Interviewer: The target is a glycosyltransferase from Enterobacterales, possibly one domain of it: MRIVYFVNAAWYFELHWLDRSEAAISKGYEVHLVSNFADSAIQNGLEQKGIKCWNIELNRFSKNLFKNILIFTAFRKICKKINPDLIHLITIKPILFGGLYARLAGIPFVVSFVGLGRLFVSKRGWPNKLIFNSVLSIYNFLLSAKSPAQVIFEHNADCAELSKHIKFDKKNIHIIEGAGVDRFRFSYQPEPFNNNFSVLFASRLLWSKGLGEVVEAIDKLKKNEVNTILYVAGILDEKDPDRIELAQIQEWERQGKIVWLGRRNDIQDLIRNSHIVILPTKYSEGVPRIIIEACAMGRSCIVGNVPGCKAIIKDNFNGCVLKTHNASEIAEKIEYLRDNIEIRKKFGLRSAEIVKERFSKEIVIEKTLYVYNKMLNTTKR

The starting minibinder is: MLLFYFIAQFLAMKKNFKNGKDEELEKEFEKIERKFKKEVKKTGDEEIEEASEELMELIYEYVKEEL

Predicted complex (target, then binder):
Amino acid sequence: MRIVYFVNAAWYFELHWLDRSEAAISKGYEVHLVSNFADSAIQNGLEQKGIKCWNIELNRFSKNLFKNILIFTAFRKICKKINPDLIHLITIKPILFGGLYARLAGIPFVVSFVGLGRLFVSKRGWPNKLIFNSVLSIYNFLLSAKSPAQVIFEHNADCAELSKHIKFDKKNIHIIEGAGVDRFRFSYQPEPFNNNFSVLFASRLLWSKGLGEVVEAIDKLKKNEVNTILYVAGILDEKDPDRIELAQIQEWERQGKIVWLGRRNDIQDLIRNSHIVILPTKYSEGVPRIIIEACAMGRSCIVGNVPGCKAIIKDNFNGCVLKTHNASEIAEKIEYLRDNIEIRKKFGLRSAEIVKERFSKEIVIEKTLYVYNKMLNTTKR
Amino acid sequence: MLLFYFIAQFLAMKKNFKNGKDEELEKEFEKIERKFKKEVKKTGDEEIEEASEELMELIYEYVKEEL
Repeated sequence: MRIVYFVNAAWYFELHWLDRSEAAISKGYEVHLVSNFADSAIQNGLEQKGIKCWNIELNRFSKNLFKNILIFTAFRKICKKINPDLIHLITIKPILFGGLYARLAGIPFVVSFVGLGRLFVSKRGWPNKLIFNSVLSIYNFLLSAKSPAQVIFEHNADCAELSKHIKFDKKNIHIIEGAGVDRFRFSYQPEPFNNNFSVLFASRLLWSKGLGEVVEAIDKLKKNEVNTILYVAGILDEKDPDRIELAQIQEWERQGKIVWLGRRNDIQDLIRNSHIVILPTKYSEGVPRIIIEACAMGRSCIVGNVPGCKAIIKDNFNGCVLKTHNASEIAEKIEYLRDNIEIRKKFGLRSAEIVKERFSKEIVIEKTLYVYNKMLNTTKR
Repeated sequence: MLLFYFIAQFLAMKKNFKNGKDEELEKEFEKIERKFKKEVKKTGDEEIEEASEELMELIYEYVKEEL
């Protein structure tokens, strides 16, 4: 049984799809990857794991729309050499061009949306309306109820948005919420035994992630004789206009408002040494990895009121979902979790169970292999 | 995105073939195909021309088949 993965970038496959593809190998699939291999080290590493790699230079087809047809013929040529039993298409260009081939050639295929692309986030003008309608017509050909193709979304929001335009057969829709978490690396741990209440913020350091409001909240709590320490870890993104400057981080540290940990590779240890994890983000495209990891380790989380956070945190069930995101509300929620130990522990236990059921690598792999079996059984060889 | 427009037009014709208007639909298919080939020739790229012929063969088989 031969499966072909088609994805824009090999690094994306390695980061998000390697574990699932290795599970397919262990189930007897011969695994092929079609992608853009800018880095021979990634290709060599994947081939050492038993994945057969095929290069398409997707970057050269960027703005010339008729040159994009070469993606179709390049993919067709590779597929004729492989003779796949199943094709899995990930990201927009592979879905459009690889899906066209798979659908027209009668080859079983699965698609994964990891975002709907610029056309769904841009305000539409007349030229964009024609492009939008054309892409929707192609998606309808590939994925409507008349097609047996199985469709994977990472969360309900993308499914709901695309469903406004495409009449899916609900039996063909699957929600698989990311690549999953390694429960052995992020295993349940008791909370630390120390005199201070430890709060962890770990993210890219962008103002929209809400760190400023957390710092203000901690400052309010210290004035009330609450011994609460805010630990901050993350990556300074020098190119993002929403970035928090290093000078600001250093000033907060000088003022005693935070403990700055810098960039870390040991996030599991940081979570282990924390009582709660906080991410009052104002937007997210997916479920934040830090929240999944914290939940896996049994930590109670305070999160922003965004779909990605609410996919895993249900307010007053396994954590706290902010409403206003201001410093007073954040301080209130930190104080609530600090002072209500049994509630905090219960939230942590429920969070760990949610991860075991929905967000573990084991469950993500099981769901993915189920989709492959369903697609293959629907079409019958 | 002109490519996707032509692809969408060709794929929409399958519904009309099923309704038994073959002569009119053959004319409409040929009309759209001429416009598509004209745009392909403007590229001046033999590789794009060959790729478009491959795609058109697959689309034509799809449209003509009782699917």

Designer: All structures and outcomes here are model predictions, untested by experiment.

Interviewer: The starting design is our template, the best so far. What does L11R+D45E do? Binder Leu11 rests on target Phe141, while Asp45, in a loop, has no steady contact.

Designer: That mutant is inferior by the score, with no reliable binding pose. Arginine may be a poor substitute for leucine against an aromatic ring, though either mutation could be responsible.

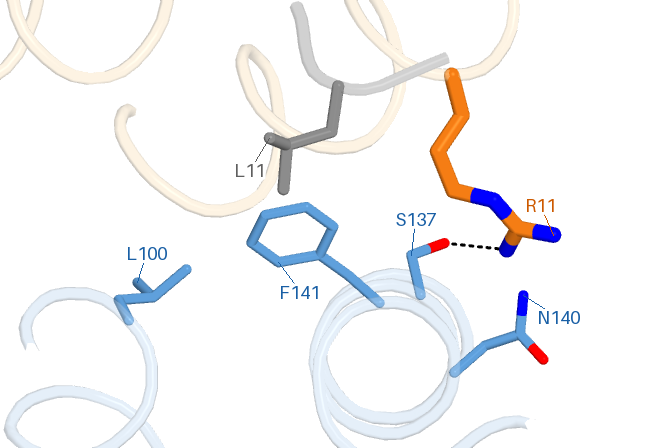
L11R near target Leu100, Ser137, Asn140 and Phe141, with the old side chain gray, the new one orange and target residues blue. Dashes in these pictures mark polar contacts in a single prediction; a bond that most other predictions lack is treated as absent in the text.

Interviewer: And L2F+S52K? Binder Leu2, in the first helix, meets target Phe66; Ser52, in the third, grazes target Ile69.

Designer: By the score it is inferior, and the model cannot place it confidently. Both side chains grow, so crowding is plausible, as is an unwelcome charge beside Ile69.

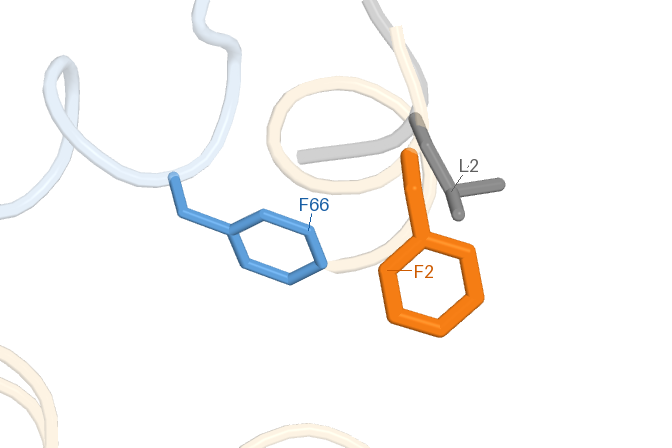
L2F beside target Phe66.

Interviewer: In L3I+F36R, binder Leu3 starts against target Phe66, Ile69 and Phe97, and Phe36, in the second helix, against Phe66.

Designer: The result is inferior by the score, its pose uncertain. Losing the binder's ring probably weakens the hydrophobic cover over Phe66, and isoleucine's branching might also fit badly.

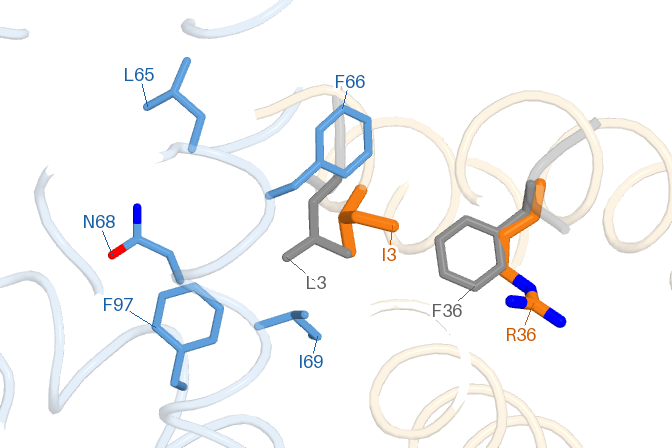
L3I+F36R with target Leu65, Phe66, Asn68, Ile69 and Phe97.

Interviewer: What about F4Y+I48K? Binder Phe4 contacts target Leu96, Phe97, Val135 and Ile138; binder Ile48 contacts Phe66, Lys67 and Leu70.

Designer: It is inferior by the score and has no dependable pose. Lysine brings positive charge to a largely greasy spot near target Lys67, but this pair alone cannot assign blame.

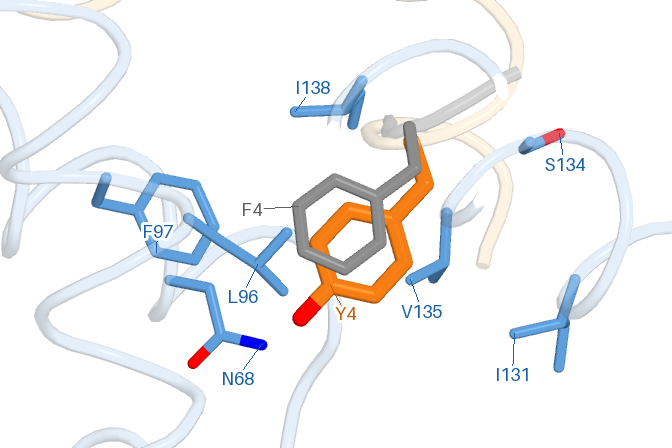
F4Y among target Asn68, Leu96, Phe97, Ile131, Ser134, Val135 and Ile138.

Interviewer: I48E+A51H changes that same Ile48, plus binder Ala51, which sits against target Thr73.

Designer: The score rates it inferior, with no trustworthy placement, so the template stays. Position 48 may dislike either charge, or histidine may be too bulky at 51.

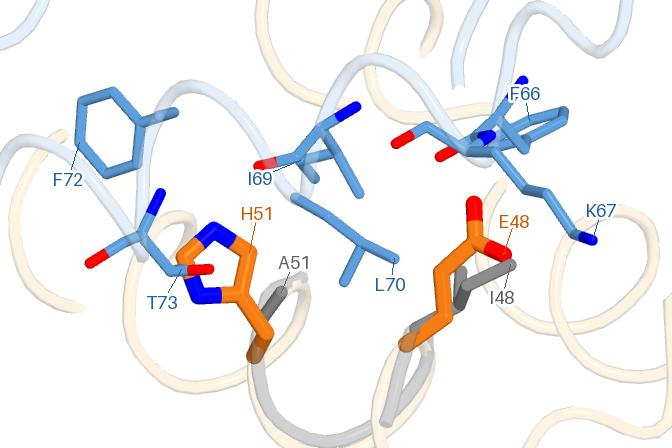
I48E+A51H overlaid on the template's pose, with target Phe66, Lys67, Ile69, Leu70, Phe72 and Thr73.

Interviewer: Next is F4Y+L58M. Binder Phe4 has the hydrophobic contacts just described, and Leu58, in the third helix, touches target Phe72 and Leu104.

Designer: This one is far superior by the score and becomes the template. Tyr4 hydrogen-bonds to target Asn68 and keeps its packing except with Val135. Met58, longer and more flexible than leucine, adds target Arg76, Tyr101 and Ala105. Binder Leu3, Ala8 and Leu11 gain contacts too. Either mutation could drive the gain, but tyrosine's presence here suggests I48K was the earlier problem.

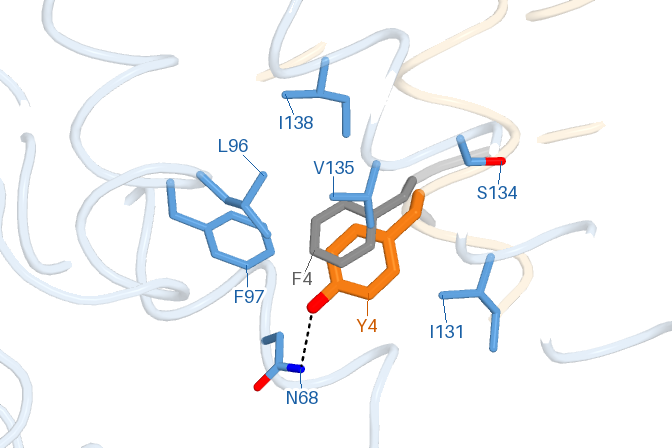
F4Y surrounded by target Asn68, Leu96, Phe97, Ile131, Ser134, Val135 and Ile138.

Interviewer: How does F36L+T43R fare? Both original residues lie in the binder's second helix, against target Phe66.

Designer: It is far inferior by the score, with no convincing pose. Both replacements of Phe36 have fared poorly, suggesting its ring matters, although Arg43 could itself disrupt the packing.

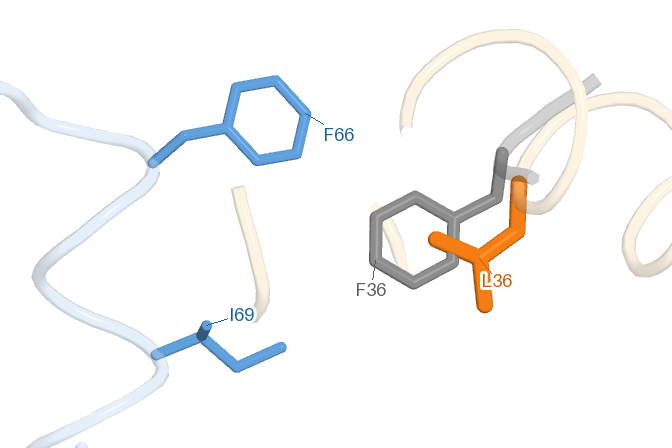
F36L overlaid on the template's pose, with target Phe66 and Ile69.

Interviewer: Take L2H+E33R. Binder Leu2 leans on target Phe66, and Glu33 has no lasting contact.

Designer: The mutant is superior by the score, so both mutations carry forward. His2 only brushes target Leu65 and Phe66, and Arg33 makes no steady contact. Binder Phe6 gains Phe66, Phe36 gains Ile69 and Glu54 packs against Arg76, while Ala51 loses Ile69. The helices may settle differently, but the cause is unclear.

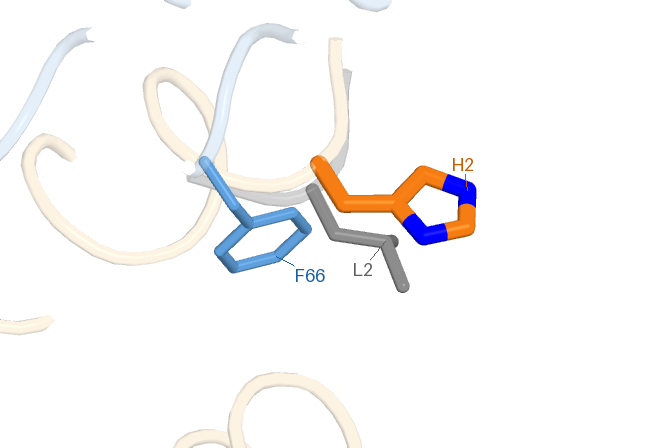
L2H next to target Phe66.

Interviewer: And E39I+E54D? Binder Glu39 touches target Phe66; Glu54 lies against Thr73 and forms a salt bridge with Arg76.

Designer: It comes out inferior by the score. Ile39 still meets Phe66, but Asp54 scarcely reaches either partner, and the salt bridge disappears. Binder Phe6 loses Phe66, and Ala51 trades Thr73 for Ile69. Aspartate keeps the charge but is probably too short.

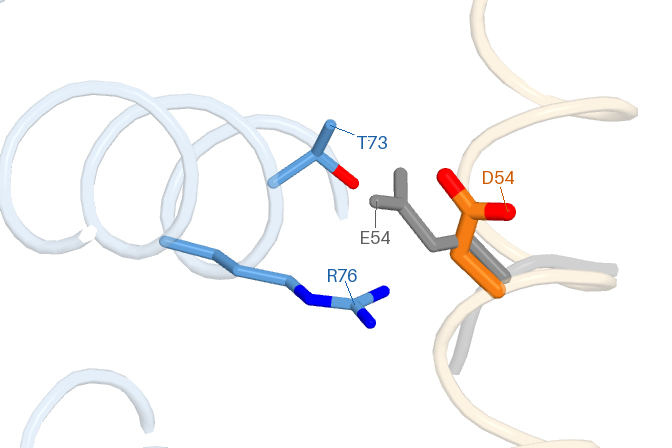
E54D with target Thr73 and Arg76.

Interviewer: For A12E+I48V, binder Ala12 has no steady contact, and Ile48 touches target Phe66, Lys67 and Leu70.

Designer: Superior by the score, this becomes the template. Glu12 reaches target Ser137 with a hydrogen bond, while Val48 gives up Phe66 but holds the other two. The new bond may help, and valine, unlike lysine or glutamate, keeps position 48 hydrophobic.

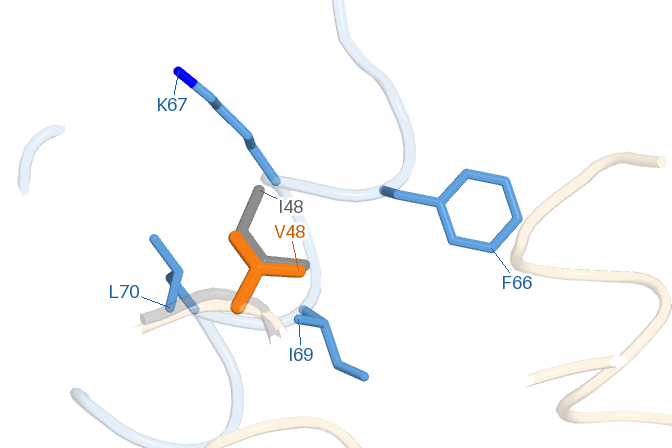
I48V near target Phe66, Lys67, Ile69 and Leu70.

Interviewer: What happens with D22K+Y62F? Binder Asp22 lacks a stable contact. Tyr62, in the third helix, hydrogen-bonds to target Arg103 and touches Leu104 and Phe141.

Designer: By the score it is superior, and both mutations join the template. Phe62 replaces the hydrogen bond with packing against Arg103 and retains its other partners, so the hydroxyl seems dispensable. Lys22 has no steady contact, though its charge reversal could contribute.

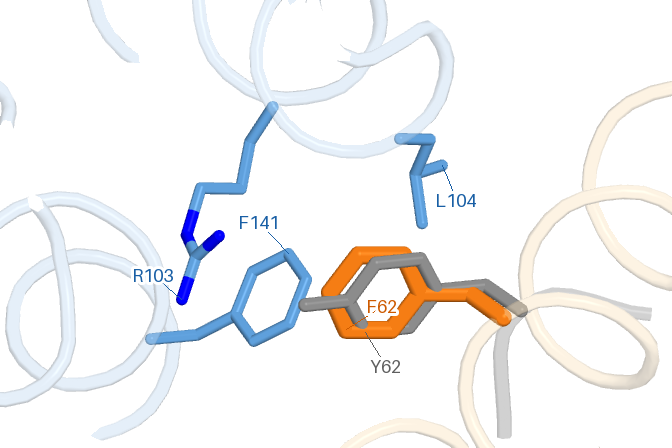
Y62F with target Arg103, Leu104 and Phe141.

Interviewer: Q9K+K18R changes binder Gln9, in the first helix, and Lys18, in a loop. Neither touches the target consistently.

Designer: The mutant is inferior by the score. The replacements make no steady contacts either, so the contacts leave this unexplained.

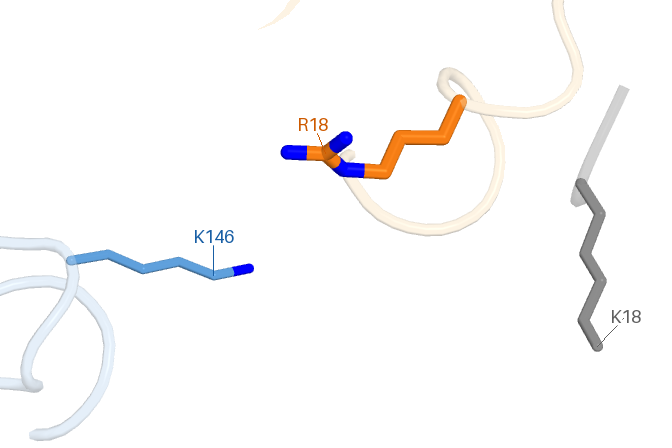
K18R and target Lys146, with the template overlaid on the mutant's pose.

Interviewer: Consider A51Q+E54L. Binder Ala51 and Glu54 both touch target Thr73, and Glu54 pairs with Arg76.

Designer: That is far inferior by the score, and no reliable pose emerges. Leucine cannot form the salt bridge, and glutamine, like histidine earlier, may overfill position 51.

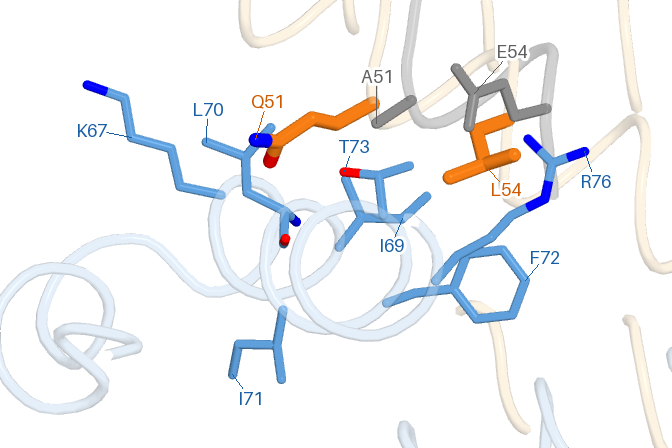
A51Q+E54L overlaid on the template's pose, with target Lys67, Ile69, Leu70, Ile71, Phe72, Thr73 and Arg76.

Interviewer: And A51S+S52A? Binder Ala51 rests on target Thr73, while Ser52 just skims Ile69.

Designer: It is about level by the score, so the template stands. Ser51 touches Ile69 and hydrogen-bonds to Thr73, binder Glu54 switches from packing against Thr73 to hydrogen-bonding with it, and Ala52 still skims Ile69. Small residues seem tolerated here, but the extra bonds bring no evident gain.

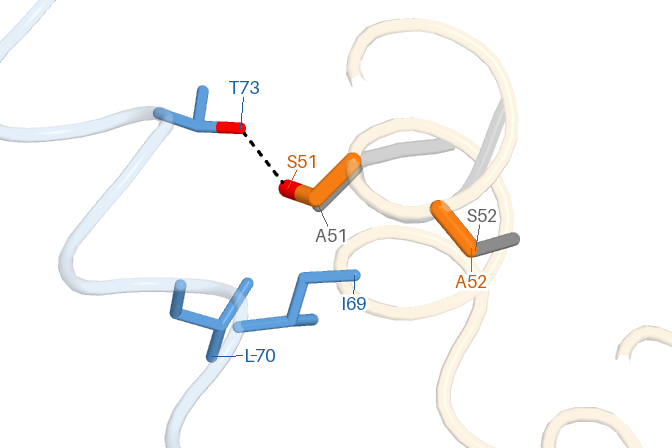
A51S+S52A with target Ile69, Leu70 and Thr73.

Interviewer: Which design is best overall?

Designer: The one carrying L2H+F4Y+A12E+D22K+E33R+I48V+L58M+Y62F, far superior to the start by the score and with a confidently predicted interface: MHLYYFIAQFLEMKKNFKNGKKEELEKEFEKIRRKFKKEVKKTGDEEVEEASEELMEMIYEFVKEEL

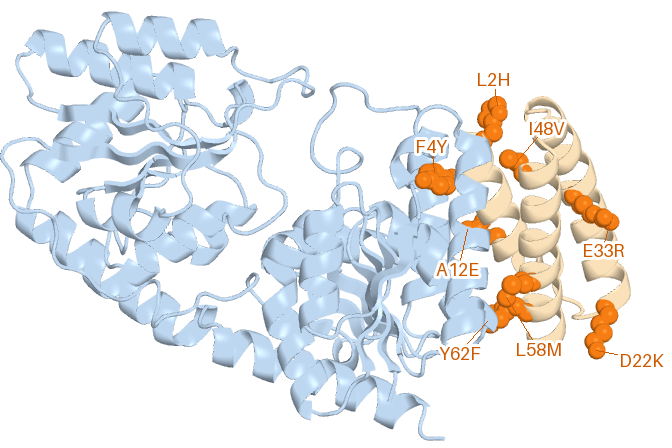
The final complex, target pale blue and binder pale orange, with side chains that differ from the start as orange spheres.

Interviewer: What does this target want from a binder?

Designer: The predictions favor broad hydrophobic coverage of its helices. Binder Leu3, Phe6, Phe36 and Val40 surround target Phe66. Tyr4, Ile7 and Leu11 cover the patch around target Phe97, Leu100 and Ile138, although Tyr4's hydrogen bond to Asn68 is absent from the final model. Binder Val48, Leu55, Met58 and Phe62 span target Leu70, Phe72, Leu104 and Phe141.

Polar binder residues complete the interface: Glu54 pairs with target Arg76, Asp45 with Lys67, and Glu12 with Ser137. The predictions favor keeping binder positions 51 and 52 small, and avoiding charge at 11 or 48, loss of the ring at 36, or a shorter or uncharged residue at 54. Because mutations come in pairs, each of these preferences remains an inference.